Review of a minibinder against a DUF433 domain-containing protein

The target is a DUF433 domain-containing protein from the Patescibacteria group.

Target sequence: MTPKLKKLIKVDPKVRFGRPVIAGTRIPVELIVGKIAGGMEIEAVRGEYDLTREQVLAALQYAAAIVSPNQLRIRSAKH

Starting binder sequence: GPPPTEEELERDAEAFAEFLRTLAKLRAATSARSAYYYYRRAQELLERLPEGYRPLGRQALERAKRALRRFQ

Here is the predicted structure of the unmutated complex.
């Protein structure tokens, strides 16, 4: 995960049983991804949850990173 | 290879959002013609995504593909 992504996404066992949330909120990453997958535009998600575009994009980046950690680790380790 | 820039990472995330929204159109399609159109478009968008998005994207596409069953 990039340093910026680490700042924007929090994993805290005391918050939503350790599910990743947007830092400083209780909004789960999966909720953001699900809204976009349900057809919402990024700008609409920003307005509905009072998030920055950066925070919405970070949720998408984090979701992809969790599903494909080997590809990201292999690429980083080979550098 | 070189690490991606922040701009590239954001652009990739935007492309993934477009892919997900295309799957929503597939699920909402009311005709076989439009459903197959959005299915093929989603396949094209998935192919253009970076490798890091493909496993999640393939899972999402496979689930959305179930919408085609309505026209079989």
């Amino acid at each position: 995960m990039t340093p910026k992504l680490k700042k924007l996404i929090k994993v805290d066992p005391k918050v939503r049983f350790g599910r990743p949330v947007i830092a400083g909120t209780r909004i789960p990453v999966e909720l953001i991804v699900g809204k976009i997958a349900g057809g919402m535009e990024i700008e609409a998600v920003r307005g509905e949850y009072d998030l920055t575009r950066e925070q919405v994009l970070a949720a998408l980046q984090y979701a992809a990173a969790i599903v494909s950690p080997n590809q990201l680790r292999i690429r980083s380790a080979k550098h | 290879g070189p690490p991606p820039t922040e701009e590239e990472l954001e652009r990739d995330a935007e492309a993934f959002a477009e892919f997900l929204r295309t799957l929503a159109k597939l699920r909402a399609a009311t005709s076989a013609r439009s459903a197959y159109y959005y299915y093929r478009r989603a396949q094209e968008l998935l192919e253009r995504l970076p490798e890091g998005y493909r496993p999640l994207g393939r899972q999402a596409l496979e689930r959305a593909k179930r919408a085609l069953r309505r026209f079989q």

All structures and effects described here are computed predictions, plausible but not verified by experiment.

The first variant is L9→Q, in helix 1 of the binder, where the leucine's backbone hydrogen-bonds to target Q61. It is predicted to bind much more tightly and becomes the incumbent, the design on which further mutations are made. Q9 only grazes target T2 and Q61, so new contacts do not explain the gain. A polar side chain may simply suit this edge of the interface better than a hydrophobic one.

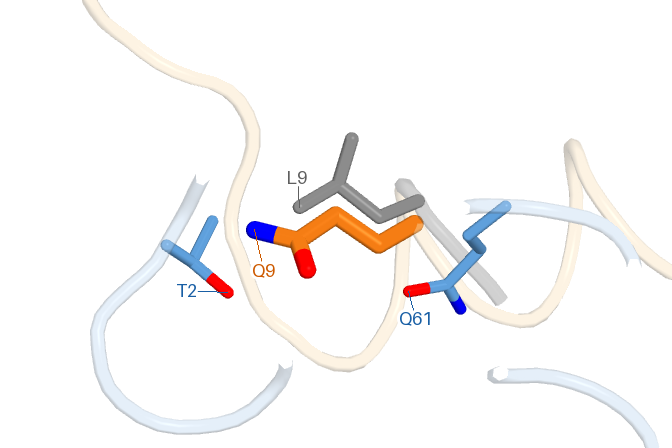
L9→Q beside target T2 and Q61, with the old side chain in gray, the new one in orange and target residues in blue. Dashes in these pictures mark polar contacts in a single prediction; a bond that most other predictions lack is treated as absent in the text.

E14→Q + G52→Q alters two binder helices. E14 in helix 1 lies against target R53 and L57 and forms a salt bridge with the arginine, while G52 in helix 3 brushes target A64 and S68. The pair badly underperforms the incumbent in silico. The binder can no longer be placed reliably on the target. Losing the salt bridge is a plausible cause, though the two mutations cannot be separated.

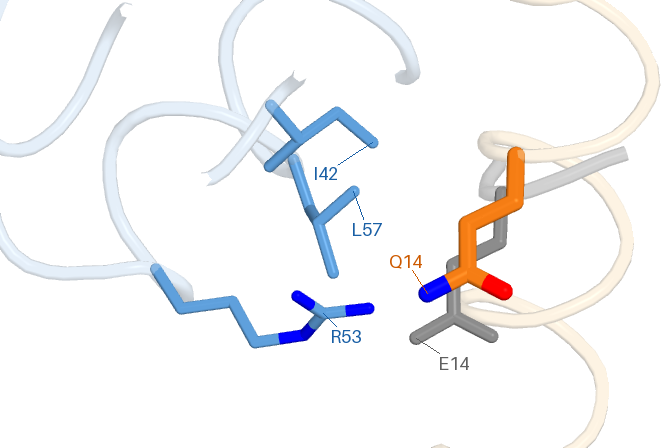
E14→Q with target I42, R53 and L57.

Q9→M + Q59→A replaces the binder glutamine that skims target T2 and Q61, along with a helix 3 glutamine that has no lasting target contact. The predicted effect is negative, and both glutamines stay. M9 rests on target T2 and regains the backbone hydrogen bond to target Q61. A59 meets target P69, while binder P55 loses target S68. The result fits a preference for glutamine over a hydrophobic residue at position 9, but the change in helix 3 could also be responsible.

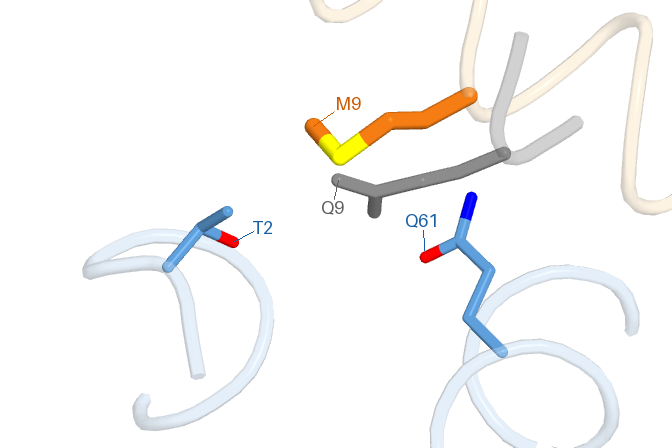
Q9→M beside target T2 and Q61.

L20→F puts an aromatic ring in place of a helix 1 leucine that sits against target I36 and A37. This variant is predicted to bind far more weakly. With no dependable model of the complex, the reason is an inference: the larger, stiffer ring probably does not fit where the leucine does, despite being hydrophobic too.

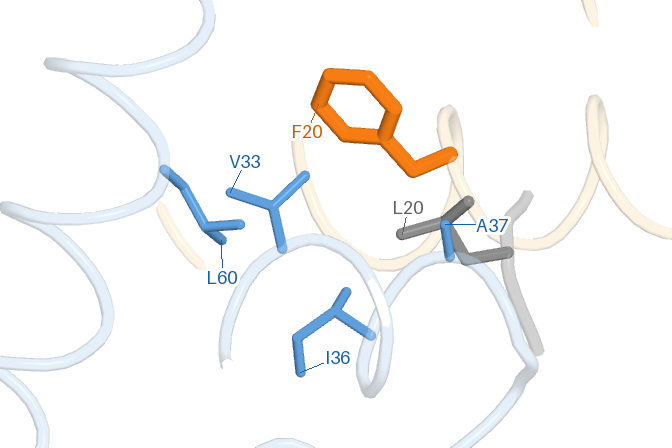
L20→F among target V33, I36, A37 and L60.

E6→D shortens a helix 1 glutamate that lies along target K4 and forms a salt bridge with it. The variant is inferior to the incumbent by the score. D6 keeps the negative charge but hardly reaches the lysine, and the salt bridge is gone. That loss may contribute, though aspartate may also be less suited to this spot in the helix.

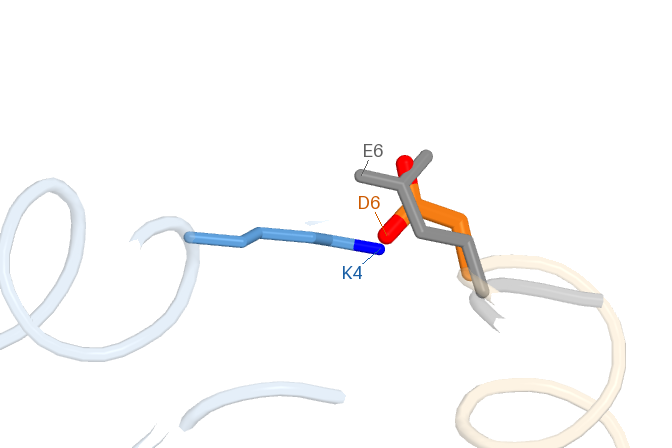
E6→D next to target K4.

E14→K + G52→L reverses the charge of the binder glutamate that pairs with target R53 and leans on target L57, and puts leucine at the glycine bordering target A64 and S68. The combination is predicted to destabilize the complex severely, and no credible bound arrangement emerges. A lysine facing R53 would be expected to repel it. Both variants that remove the acid at position 14 fare poorly, but both also enlarge position 52, so the blame remains uncertain.

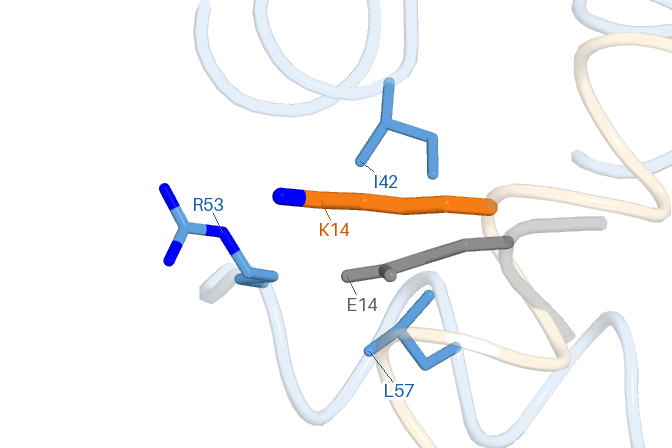
E14→K with target I42, R53 and L57.

R21→Q removes a positive charge from helix 1. The arginine contacts target I36, G39 and E41, with a hydrogen bond to the G39 backbone and a salt bridge to E41. Predicted binding is about the same, and the incumbent stays. Q21 hydrogen-bonds to the backbone of target M40, which may make up for the lost interactions.

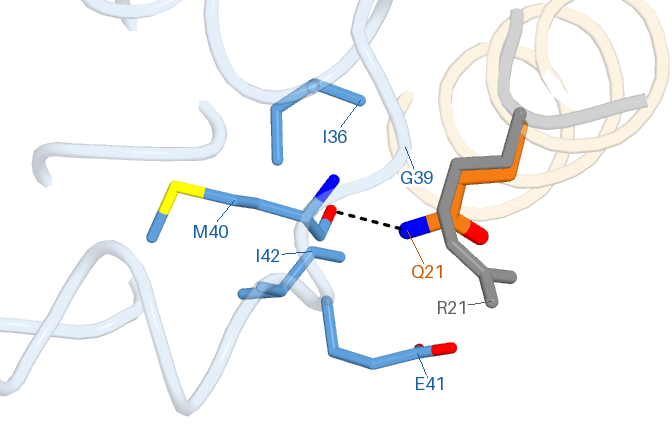
R21→Q with target I36, G39, M40, E41 and I42.

Further along helix 1, R27→M replaces an arginine that hydrogen-bonds to the backbone of target A37. The predicted effect is strongly negative, and the binder's position on the target becomes uncertain. Methionine keeps a long, flexible side chain but cannot donate a hydrogen bond from it, which suggests that the arginine's polar tip helps to hold this end of the helix in place.

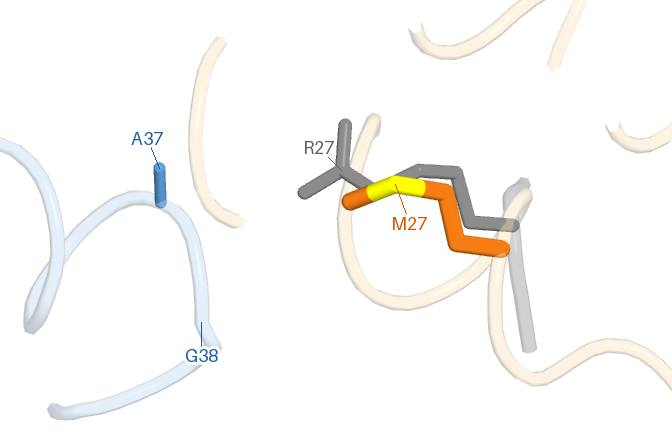
R27→M near target A37 and G38.

E6→D + R21→A shortens the glutamate paired with target K4 and cuts back the arginine that spans target I36, G39 and E41. By the score, this variant is far inferior to the incumbent. Its modelled complex is too doubtful to read contacts from. Since E6→D alone costs less, the alanine probably adds to the damage: unlike arginine or glutamine, it has no side-chain group that can hydrogen-bond to the target loop.

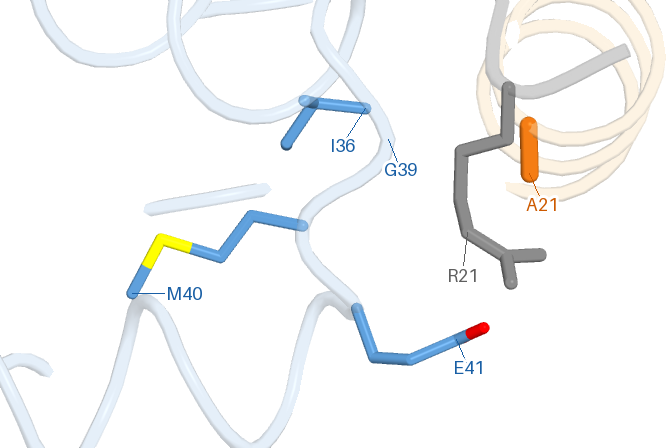
R21→A with target I36, G39, M40 and E41.

A17→L + R21→A pairs the same truncation of the loop-contacting arginine with a larger residue one helical turn away, where binder A17 sits against target I42. Much weaker binding is predicted, with no settled placement of the binder. Leucine may be too bulky for a spot where the two proteins approach closely. Because R21→A is already suspect, the cost of A17→L itself is unknown.

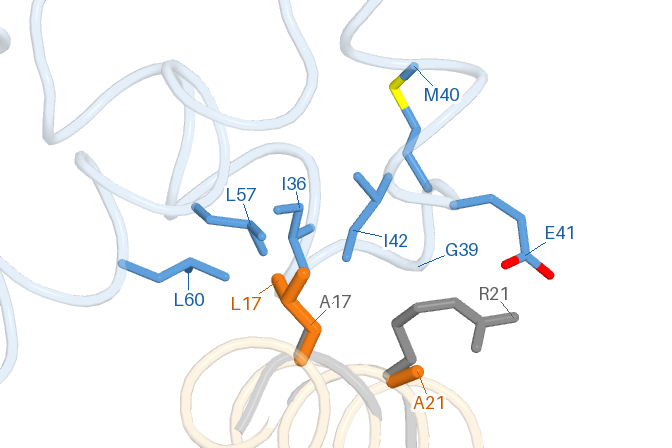
A17→L + R21→A laid onto the earlier design's pose, with target I36, G39, M40, E41, I42, L57 and L60.

A13→T + L20→S brings two hydroxyl groups onto helix 1, where A13 touches target L57 and L20 meets target I36 and A37. In silico, the variant underperforms by a wide margin and yields no trustworthy complex. Serine probably gives up the leucine's hydrophobic contact, and the branched threonine may crowd L57. Either could account for the result.

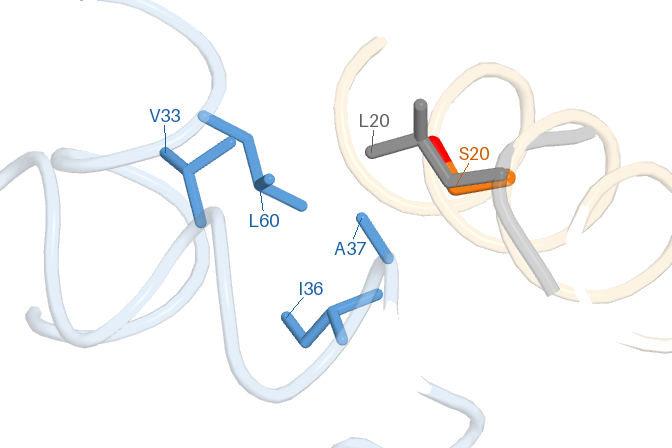
L20→S laid onto the earlier design's pose, among target V33, I36, A37 and L60.

Q9→S + E10→I changes two neighbors in the binder: the glutamine lightly touching target T2 and Q61, and a glutamate resting on target L57. The pair is predicted to destabilize the complex greatly, and the way the binder sits is left unresolved. Isoleucine might look like a natural partner for L57, but it removes a negative charge near target K4, and both new residues favor a helix less than those they replace. The contacts do not show which effect matters.

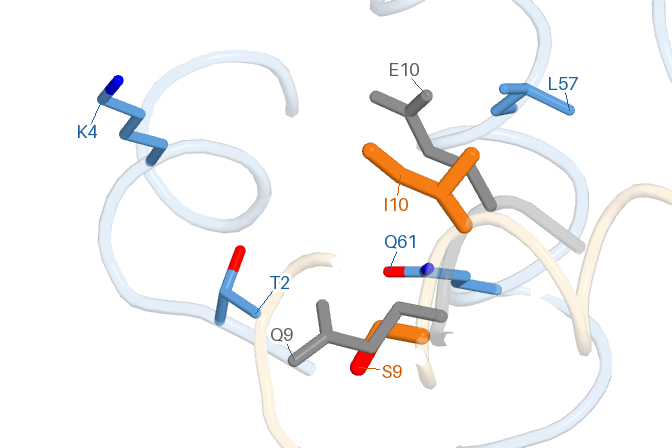
Q9→S + E10→I with target T2, K4, L57 and Q61.

R21→M + Y53→M places methionine at the arginine that engages target I36, G39 and E41, and at a helix 3 tyrosine that lies on target A64. The predicted effect is large and negative, and the model offers no firm binding geometry. Methionine can supply neither the arginine's polar bonds nor the tyrosine's flat ring, so either site, or both, could be at fault.

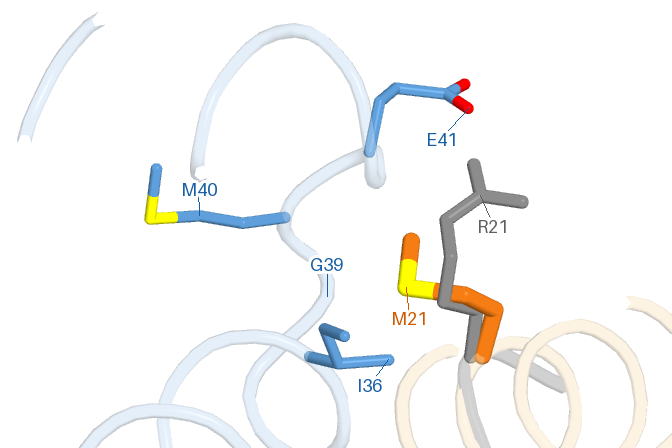
R21→M laid onto the earlier design's pose, with target I36, G39, M40 and E41.

R21→Q + L23→A again swaps the arginine bound to target G39 and E41 for glutamine, and also trims a helix 1 leucine that makes no consistent contact with the target. This variant outperforms the incumbent in silico, and both mutations are carried forward with Q9. Q21 lies against target I36 and G39 and hydrogen-bonds to the backbone of target M40. A23 still has no regular partner on the target, and binder P55 loses its contact with target S68. As R21→Q alone is neutral, the gain appears to need L23→A, alone or together with the glutamine. Its effect is presumably indirect, perhaps through how the binder's helices settle against each other.

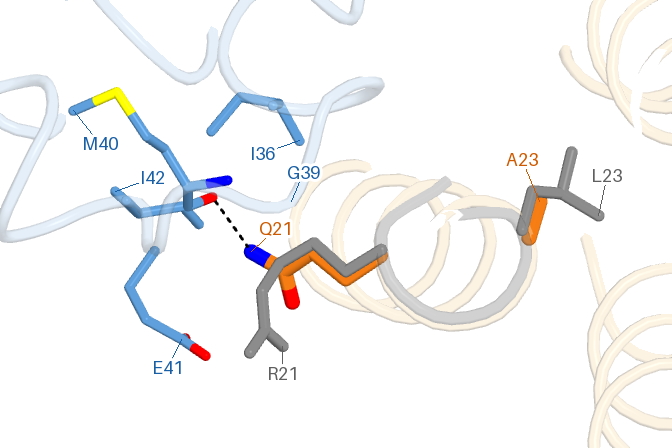
R21→Q + L23→A with target I36, G39, M40, E41 and I42.

E6→T removes the charge from a binder glutamate that, in the new incumbent, touches target K4 without a salt bridge. The predicted effect is neutral, and E6 is retained. T6 makes only glancing contact with the lysine, much as aspartate does. Close contact with K4 therefore seems dispensable in this background, and the earlier penalty may reflect something about aspartate other than its short reach.

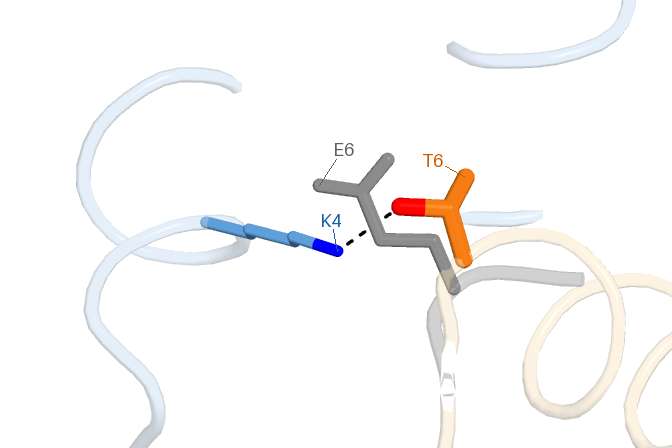
E6→T next to target K4.

G52→V adds a small branched side chain in helix 3, where the glycine only just reaches target A64. The variant is predicted to bind more tightly and takes over as the incumbent. V52 settles against target A65, although binder F16 loses its contact with target L60. The likely benefit is a new hydrophobic contact where glycine has no side chain to offer. Position 52 evidently need not be glycine, which shifts suspicion toward E14 in the two earlier double mutants, without clearing the larger glutamine and leucine.

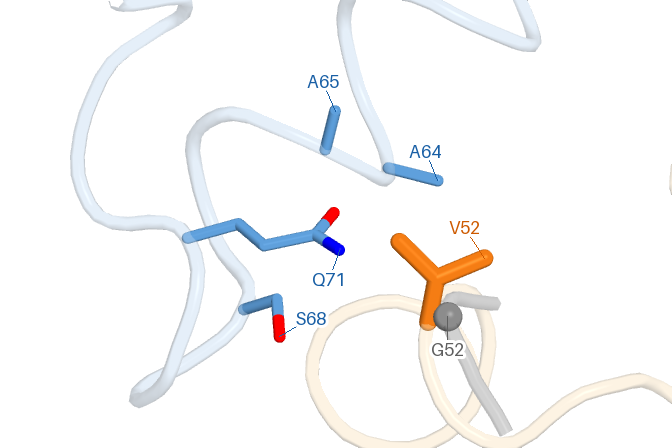
G52→V with target A64, A65, S68 and Q71.

Y53→M, now on its own, replaces the binder tyrosine that covers target A64. It proves far inferior by the score. M53 still touches A64, but contacts shift elsewhere: binder Q21, V52 and L56 lose target G39, A65 and A63, respectively. Binder F16 regains target L60, and the backbone of binder Q9 hydrogen-bonds to target Q61. The aromatic ring may help to set the position of helix 3 in a way that flexible methionine cannot.

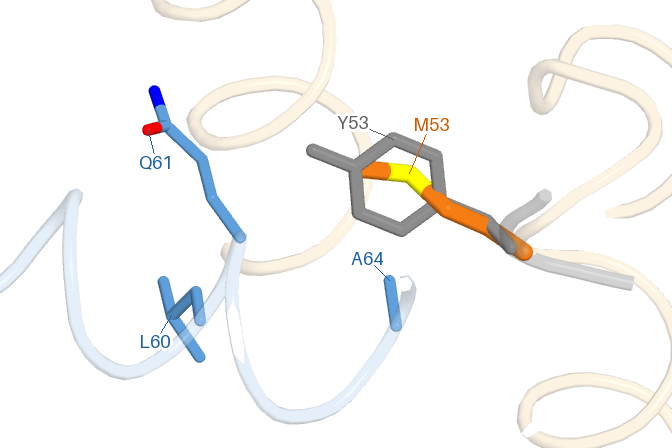
Y53→M with target L60, Q61 and A64.

A13→Y introduces a large aromatic residue where the helix 1 alanine is tucked against target L57 and Q61. The mutation is predicted to destabilize the complex sharply, leaving no convincing bound structure. There is probably little room here for more than a methyl group, a reading that also fits the earlier variant containing A13→T.

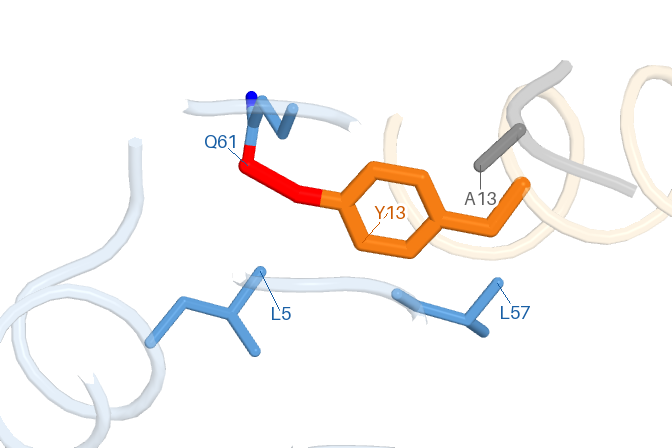
A13→Y among target L5, L57 and Q61.

Q21→Y replaces the binder glutamine that touches target G39 and hydrogen-bonds to the backbone of target M40. The variant is predicted to bind much more weakly than the incumbent. Y21 lies against target G39 and E41 but lacks the hydrogen bond. Binder L56 loses target V67, while binder F16 picks up target L60 and binder Q59 hydrogen-bonds to the backbone of target L72. Together with the alanine and methionine variants, this suggests that position 21 needs to hydrogen-bond to the loop backbone, and that surface contact alone is a poor substitute.

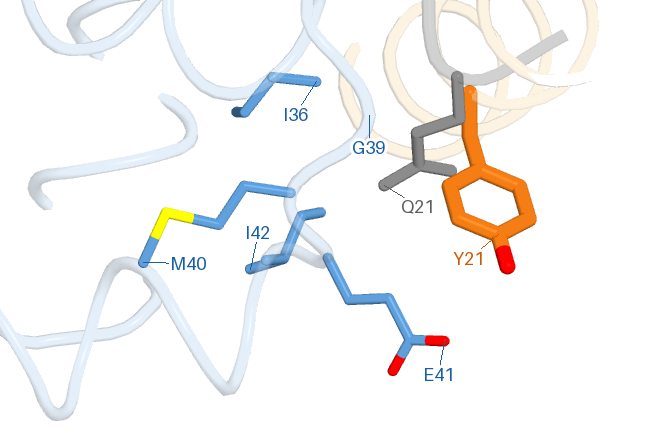
Q21→Y with target I36, G39, M40, E41 and I42.

The best design overall carries L9→Q + R21→Q + L23→A + G52→V. It is predicted to bind far more tightly than the starting binder, and its interface is modelled with confidence.

Final binder sequence: GPPPTEEEQERDAEAFAEFLQTAAKLRAATSARSAYYYYRRAQELLERLPEVYRPLGRQALERAKRALRRFQ

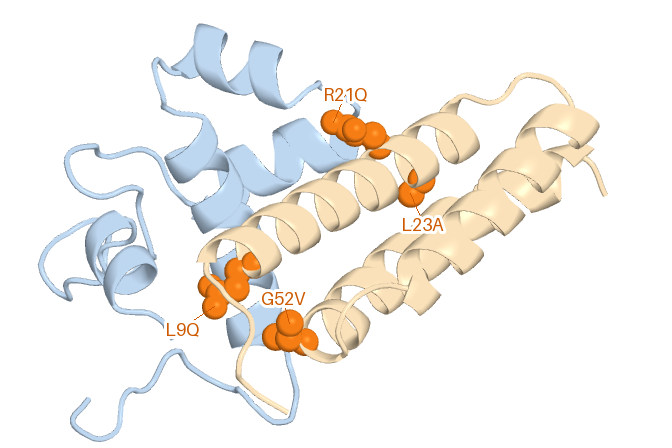
The whole final complex, with the target in pale blue, the binder in pale orange and the side chains that differ from the start as orange spheres.

The predictions favor a binder whose helix 1 presents a closely fitted hydrophobic strip: alanine at 13 against target L57 and Q61, alanine at 17 against target I42, and leucine at 20 against target I36 and A37. Binder A24 continues the strip onto target G38 but is untested. Aromatic residues at 13 or 20 are strongly disfavored, while the evidence against threonine at 13, leucine at 17 and serine at 20 comes only from double mutants.

Around that strip, the predictions favor polar side chains. Glutamine does best at binder position 9, and position 21 takes glutamine or arginine, each able to hydrogen-bond to the target backbone at M40 or G39. Binder E10 and E14 form salt bridges with target K4 and R53 in the final model and are best kept, although neither is mutated alone. Arginine is preferred to methionine at 27, even though its hydrogen bond is not among the final contacts. Position 6 accepts glutamate or threonine, with aspartate disfavored, and alanine at 23 appears to help from outside the interface.

On helix 3, the predictions favor valine at 52 against target A65 and tyrosine at 53 against target A64, with the untested binder P55 and L56 covering the neighboring surface from target A63 to P69. The changes to avoid are added bulk in the tight middle of helix 1, loss of the hydrogen bond from position 21, and replacement of the ring at 53 with a flexible chain such as methionine.